Interface edits in a nanobody against a bacterial SET domain protein

The target is a bacterial SET domain-containing protein. Its site spans two helical patches and neighbouring strands and loops, mixing charged and hydrophobic side chains.

Target sequence: MTDDNHRPKVTKKRSSAGLGLFAIEDIKKGQLIIEYTGERISDDEANERGGKYLFIVTDKIVIDGKSRENTARYINHACKPNAEAEHNEENDCIYIRASKNIKAGEEITYHYGKDYFTLMIKPEGCKCNSCLAKVA

Starting binder, a 114-residue nanobody: QVQLQESGGGLVQAGGSLRLSCAASGSIFSLMFAGWYRQAPGKQREFVAISGGDRTEYAGSVKGRFTISRDNAKNTVYLQMNSLEPEDTAVYYCNVSWHITEYWGQGTQVTVSA

Co-folded model of the target and the binder:
Amino acid sequence: MTDDNHRPKVTKKRSSAGLGLFAIEDIKKGQLIIEYTGERISDDEANERGGKYLFIVTDKIVIDGKSRENTARYINHACKPNAEAEHNEENDCIYIRASKNIKAGEEITYHYGKDYFTLMIKPEGCKCNSCLAKVA
Amino acid sequence: QVQLQESGGGLVQAGGSLRLSCAASGSIFSLMFAGWYRQAPGKQREFVAISGGDRTEYAGSVKGRFTISRDNAKNTVYLQMNSLEPEDTAVYYCNVSWHITEYWGQGTQVTVSA
């Protein structure tokens, strides 16, 4: 049974891919973990501003997640993730939700998207645990 | 919602060329990856080419023959297909995406005859 008002405790720690976000306590499949937060700006303003933490919500709404208060910006990519980013269409928020059970101490990850992977991650070599295990 | 309009498909003989175009609605296009996928009958949809920022990537089977380009002022992505082979016969789909947000075109048929 999940309660979106109960958010699990998480912490930043170093991972194989740099700074990452880790569970402090067990997280159940389907549980809401954290929101991707930041200033909500128009598509035109996002184009003018740029930035590496822009999160496109709709064709007209972009979240600028550059603030360090946006803890979700530390969540790393994994090819076999344990969470998913989701768009809640009722409030146009971006939530990170567990897609399977996550044990305390485990890194929280989601898949950044196949095109992002192909263009931005794969050329540099993916550093997620499943990809590193393949080369080990 | 971003809507995608593909054009430029058709029938061409092996060794020939076609240029596909995909026009996107809305101004968000310049922030997104734009690219092409294809699906032959009875096969899974497969990656062809992708463009984003100053980067491009191609499937190995088309590298050197296909060129992706984009015009952000016109919200349009192009696929120039040269030295076409019968194995390139497929429905070609335009795709724009950013993380979990993606949009697909309806597809345009490309048929390469021997």
């Amino acid at each position: 049974m999940t309660d979106d008002n109960h958010r699990p405790k998480v912490t930043k720690k170093r991972s194989s891919a740099g700074l990452g976000l880790f569970a402090i306590e067990d997280i159940k499949k389907g549980q809401l973990i954290i929101e991707y937060t930041g200033e909500r700006i128009s598509d035109d303003e996002a184009n003018e501003r740029g930035g590496k933490y822009l999160f496109i919500v709709t064709d007209k709404i972009v979240i600028d997640g550059k603030s360090r208060e946006n803890t979700a910006r530390y969540i790393n990519h994994a090819c076999k993730p344990n969470a998913e980013a989701e768009h809640n269409e009722e409030n146009d928020c971006i939530y990170i939700r567990a897609s399977k059970n996550i044990k305390a101490g485990e890194e929280i990850t989601y898949h950044y998207g196949k095109d992002y992977f192909t263009l931005m991650i794969k050329p540099e070599g993916c550093k997620c645990n499943s990809c590193l295990a393949k080369v080990a | 919602q971003v809507q995608l309009q593909e054009s430029g498909g058709g029938l061409v003989q092996a060794g020939g060329s076609l240029r596909l175009s995909c026009a996107a609605s809305g101004s968000i296009f310049s922030l997104m990856f734009a690219g092409w996928y294809r699906q032959a009958p009875g096969k899974q949809r497969e990656f062809v080419a992708i463009s984003g920022g100053d980067r491009t990537e191609y499937a190995g089977s088309v590298k050197g023959r296909f060129t992706i380009s984009r015009d952000n002022a016109k919200n349009t992505v192009y696929l120039q297909m040269n030295s076409l082979e019968p194995e390139d016969t497929a429905v070609y789909y335009c795709n724009v995406s950013w993380h979990i947000t993606e949009y697909w075109g309806q597809g345009t048929q490309v048929t390469v005859s021997a």

Every structure and binding effect described here is computed rather than measured. Numbering is sequential along each chain and follows no antibody scheme. Each round edits the best design so far, called the reference.

1. The edits I28L and R55K together leave predicted affinity about as it is. In CDR1, leucine meets target Asp43, Ile56 and Asp59, as isoleucine does. In CDR2, lysine lacks arginine's hydrogen bond to the target Leu119 backbone, but keeps contact with that residue and adds Met120. Neither edit is kept.

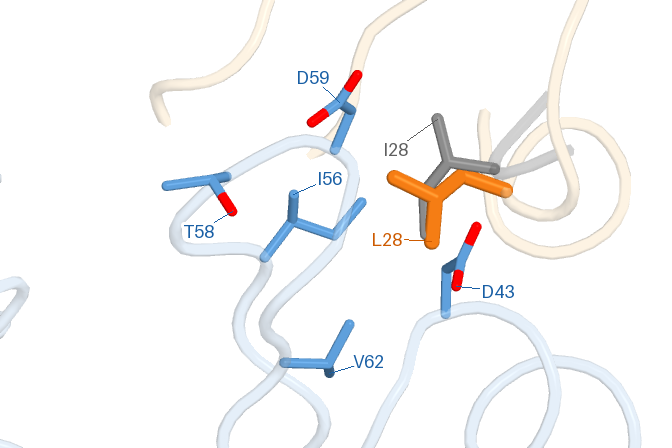
I28L beside target Asp43, Ile56 and Asp59, with the old side chain gray, the new one orange and target residues blue. The close-ups each come from a single predicted structure, whose polar contacts are dashed; the text goes by what most predictions agree on, which may be fewer bonds.

2. With H99F, predicted binding goes up. This CDR3 residue lies against target Phe55, Tyr112 and Tyr116 before and after, although histidine's hydrogen bond to the Tyr112 backbone disappears. The aromatic cluster probably suits a less polar ring well enough to outweigh that loss. The variant becomes the reference.

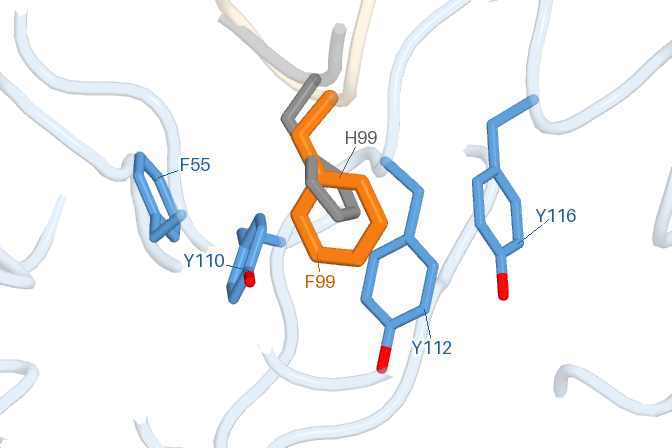
H99F among target Phe55, Tyr110, Tyr112 and Tyr116.

3. E57L is tried, and modelled binding drops. The CDR2 glutamate rests against target Leu119 and Pro123, whereas leucine only grazes Thr118 and Leu119. Greater hydrophobicity seems of little use when the side chain fails to settle on the surface. The edit is discarded.

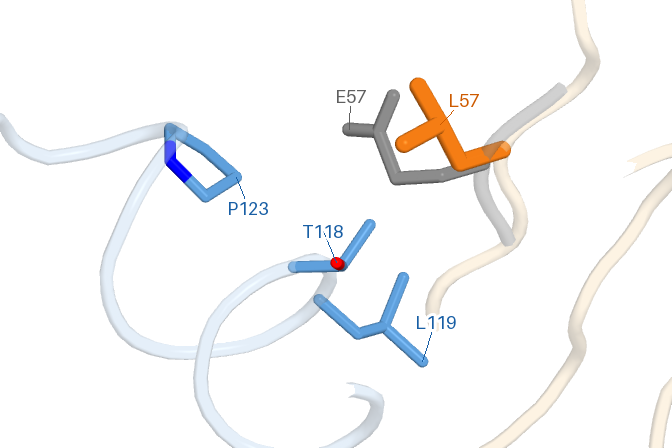
E57L near target Thr118, Leu119 and Pro123.

4. The S97K variant is expected to bind more weakly than the reference. In CDR3, serine's hydrogen bond to target Asp115 becomes a salt bridge, but binder Tyr37, Phe47 and Arg55 lose contact with target Lys114, Thr118 and Met120, respectively. The longer side chain may push this helix away despite the complementary charge. Serine stays.

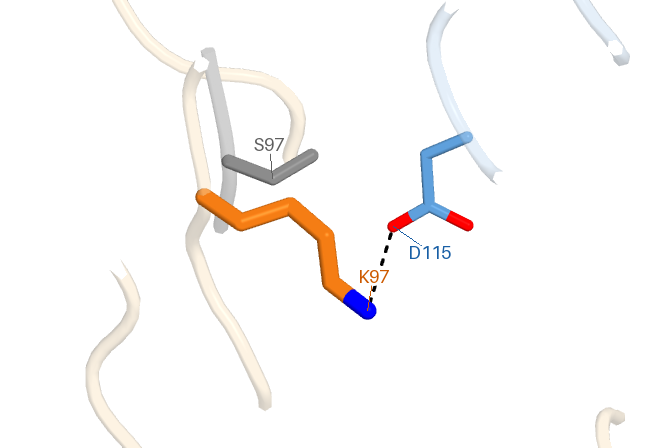
S97K beside target Asp115.

5. The verdict on I28R with I50Q is reduced predicted binding. Arg28 adds a salt bridge to target Asp43 and hydrogen bonds to the Thr58 and Asp59 backbones. In CDR2, Gln50 retains isoleucine's contacts with target Asp115 and Leu119. However, binder Ser27 loses its hydrogen bond to target Asp44, and binder Phe99 leaves target Phe55. Neither edit can be blamed separately, and both are dropped.

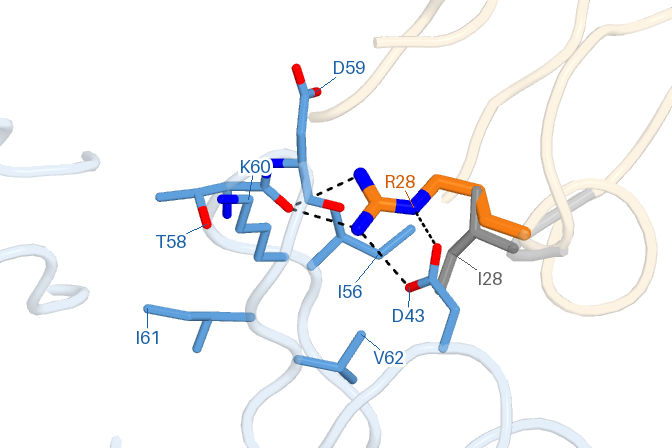
I28R with target Asp43, Ile56, Thr58 and Asp59.

6. I28L alone improves predicted affinity. Leucine keeps target Asp43 and Ile56 and also reaches Asp59, while binder Ser27 trades its hydrogen bond to target Asp43 for packing against Asp43 and Asp44. Leucine's branching may seat the loop better. R55K could have masked this gain in round 1, although that design also lacks H99F. I28L joins the reference.

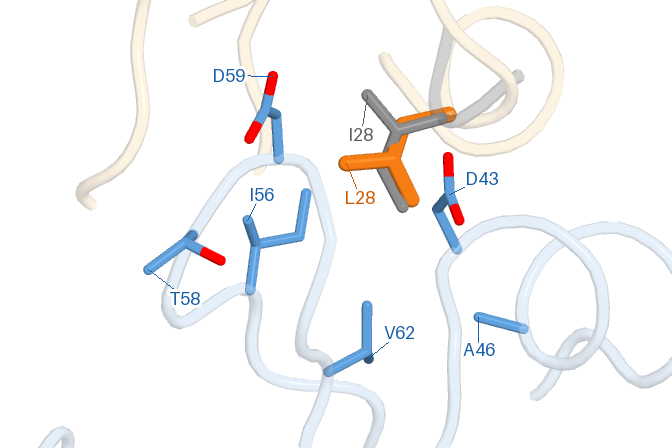
I28L with target Asp43, Ala46, Ile56 and Asp59.

7. With G52L and F99R, computed binding stays roughly put. In CDR2, leucine, like glycine, only brushes the helix around target Leu119. Arg99 gives up target Tyr112 and Tyr116 but contacts Phe55 and hydrogen-bonds to target Tyr110 and the Lys52 backbone. These polar contacts may offset the lost ring packing. The reference is unchanged.

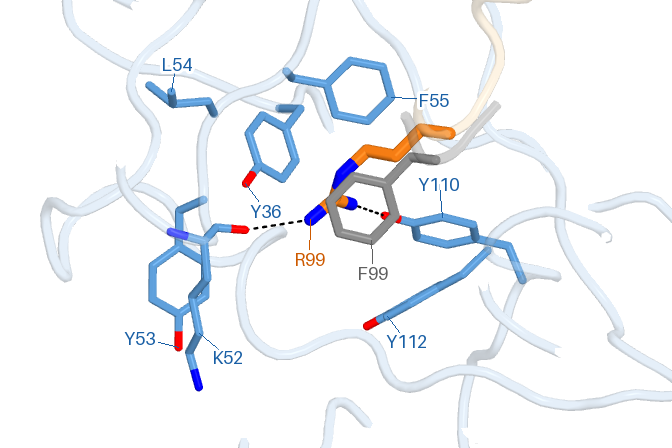
F99R among target Lys52, Phe55, Tyr110 and Tyr112.

8. L31K and I50M are tried, and binding falls in the model. Leu31 in CDR1 covers target Ala46, Asn47 and Leu54, of which lysine retains only Asn47. Met50 preserves the contacts with target Asp115 and Leu119. Lost nonpolar packing at position 31 is a plausible cause, though not an isolated one. Both edits are discarded.

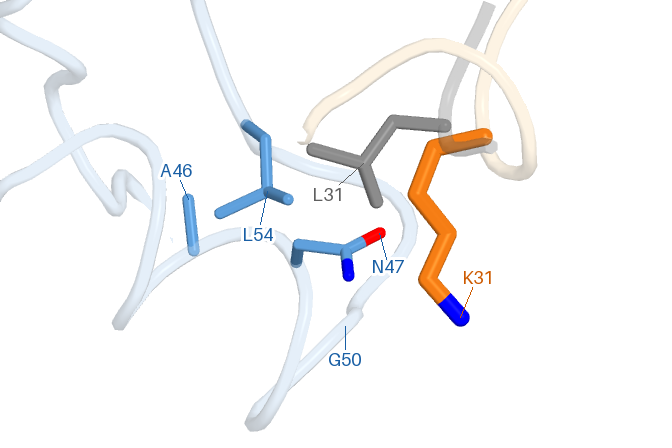
L31K near target Ala46, Asn47 and Leu54.

9. The variant carrying F33S and F99L is predicted to bind less well than the reference. Phe33 in CDR1 spans target Asp115, Tyr116, Leu119 and Met120, while serine scarcely reaches Leu119. Leu99 keeps target Tyr112 and Tyr116 and adds Phe55, so removal of the ring at 33 is the likelier cause. Neither edit is retained.

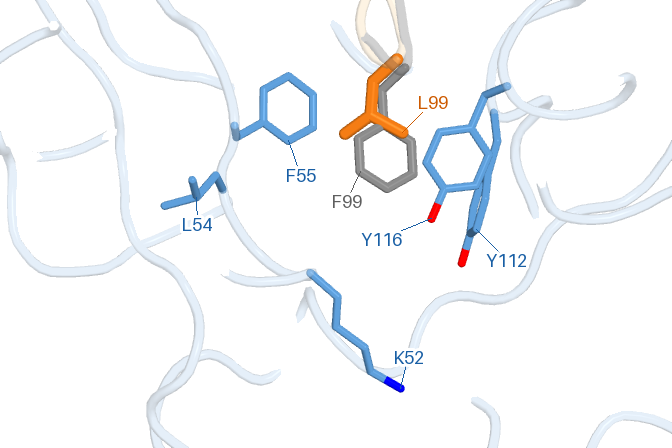
F99L among target Phe55, Tyr112 and Tyr116.

10. The computed verdict on I50F is reduced binding. Both side chains contact target Asp115 and Leu119, but binder Arg55 now loses target Met120, and binder Glu57 loses target Leu119. The ring may be too bulky for its CDR2 neighbours to stay seated. Isoleucine remains.

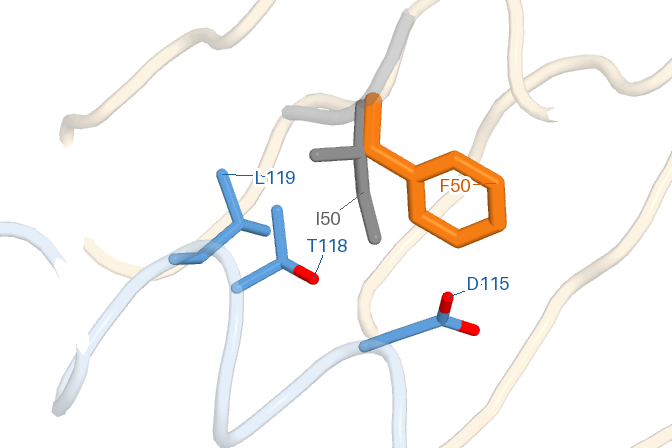
I50F beside target Asp115, Thr118 and Leu119.

11. L28W weakens predicted affinity. Leucine's packing against target Asp43, Ile56 and Asp59 gives way to a glancing contact with Asn47. The indole apparently cannot fit the space that leucine occupies, and the edit is dropped.

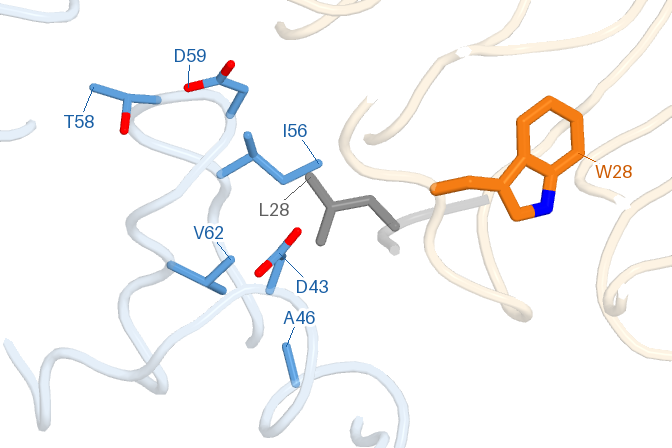
L28W with target Asp43, Ile56, Asp59 and Val62.

12. With I100F, modelled binding stays about level. This CDR3 position keeps target Phe55 and Ala85 and gains Tyr110, while binder Ser97 loses packing against target Asp115. There appears to be room for a ring but no net benefit, so isoleucine stays.

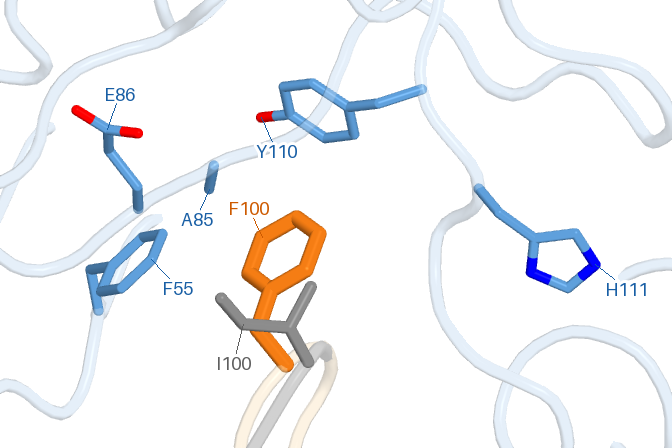
I100F near target Phe55, Ala85 and Tyr110.

13. S51P is tried, and predicted binding holds about steady. Serine and proline alike only skim target Leu119 from CDR2. Nearby contacts shift, with binder Arg55 exchanging target Met120 for Pro123, but the position itself seems peripheral. The edit is not carried forward.

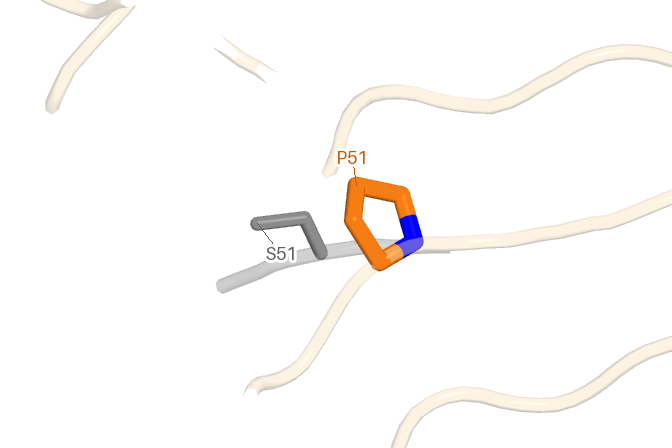
S51P, with no target residue close enough to be drawn.

14. The S27M variant is expected to bind far more weakly than the reference. Ser27 in CDR1 sits against target Asp43 and Asp44 and hydrogen-bonds to the latter, whereas methionine finds no lasting contact. Binder Gln1 also loses its backbone hydrogen bond to target Asp59, and binder Thr101 leaves target Ile56. A nonpolar side chain with no hydrogen-bond donor probably cannot settle on this acidic patch. Serine is retained.

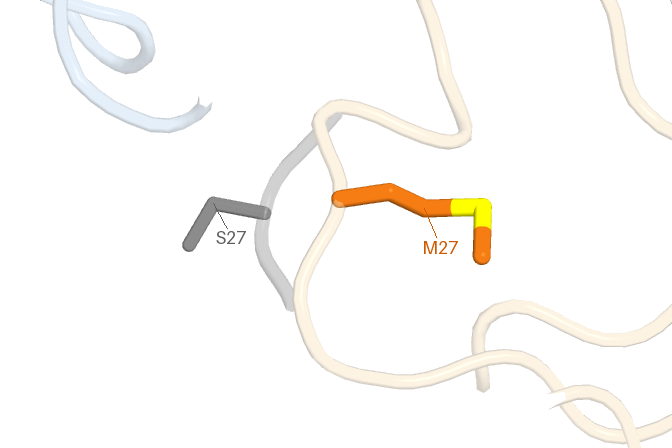
S27M, with the old binder laid onto the new pose and no target residue close enough to be drawn.

15. The verdict on S27R with R55K is essentially unchanged predicted binding. Arg27 keeps target Asp43 and replaces serine's hydrogen bond to Asp44 with a salt bridge, suggesting that length alone does not explain the methionine result. Lys55 still meets target Leu119 and Met120 but lacks arginine's bond to the Leu119 backbone and salt bridge to Glu124. Gains and losses may cancel, and the reference stands.

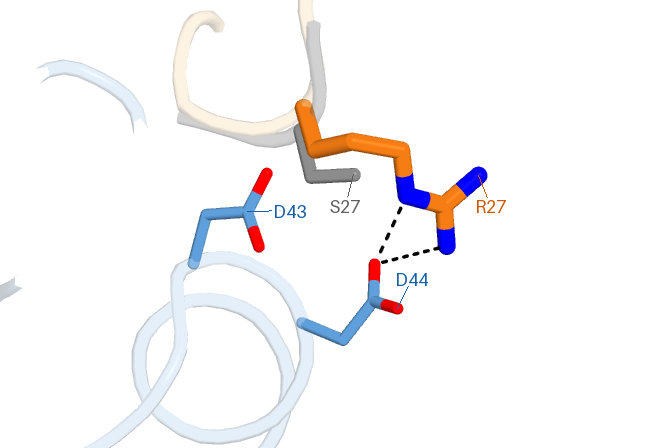
S27R beside target Asp43 and Asp44.

16. G52K and D54G together improve predicted affinity. In CDR2, position 52 remains at the fringe of target Leu119, and position 54 has no stable partner before or after. Binder Ile100 gains target Glu86, but the contacts do not explain the result. A more positive charge or altered loop flexibility might contribute. Both edits enter the reference.

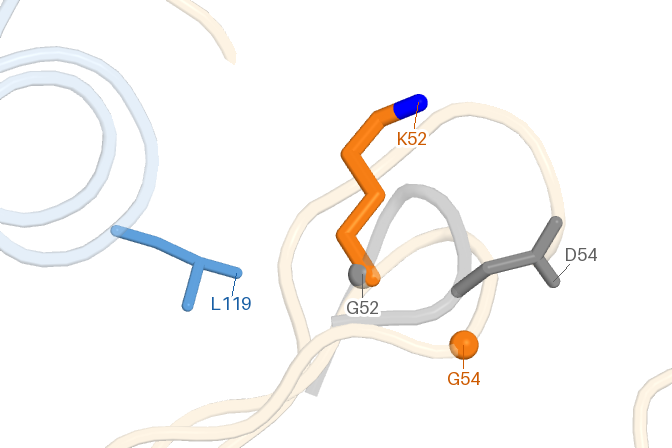
G52K and D54G with target Leu119.

17. With L28F and E57T, computed binding goes down sharply. Phe28 keeps leucine's partners and adds target Val62, while position 57 shifts from target Thr118 to Leu119. Binder Ser27 loses target Asp44 and hydrogen-bonds to Asp43 instead, and binder Met32 leaves target Ile56. The ring may displace CDR1, although E57T could share responsibility. Both edits are discarded.

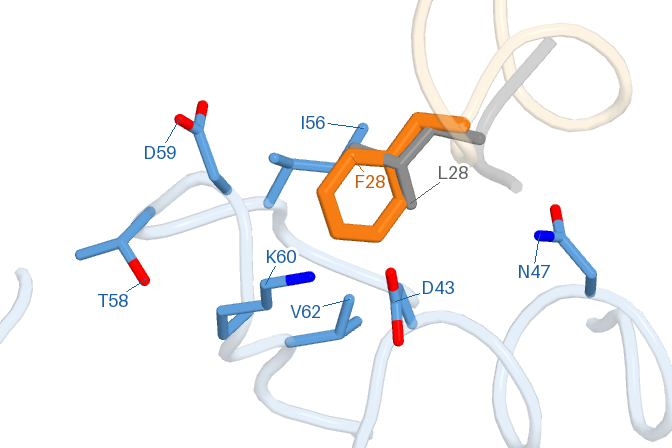
L28F with target Asp43, Ile56, Asp59 and Val62.

The best design is that of round 16, carrying I28L, G52K, D54G and H99F. It is predicted to bind far better than the starting nanobody, and its interface is modelled with confidence.

Final sequence: QVQLQESGGGLVQAGGSLRLSCAASGSLFSLMFAGWYRQAPGKQREFVAISKGGRTEYAGSVKGRFTISRDNAKNTVYLQMNSLEPEDTAVYYCNVSWFITEYWGQGTQVTVSA

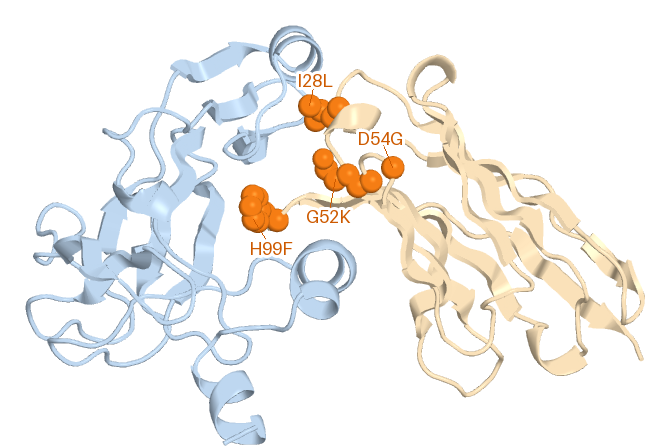
The final complex, with the target pale blue, the binder pale orange and side chains that differ from the start as orange spheres.

The predictions favor a binder whose CDR1 fits closely against the target's acidic helix and neighbouring strand. Binder position 27 needs a hydrogen-bond donor facing target Asp43 and Asp44: serine serves, and arginine appears tolerated. Leucine is the best residue tried at binder position 28, against target Ile56. Paired edits suggest keeping binder Leu31 against target Ala46 and Leu54, and binder Phe33 across target Tyr116, Leu119 and Met120.

In CDR3, the predictions favor phenylalanine over histidine at 99, facing the target's aromatic cluster, and small, polar Ser97 facing target Asp115. Binder position 100 accepts isoleucine or phenylalanine. In CDR2, they favor retaining Ile50 and Glu57 and adopting Lys52 and Gly54 as a pair. The changes to avoid are methionine at 27, aromatic bulk at 28 or 50, leucine at 57, and new salt bridges that come at the expense of the surrounding fit.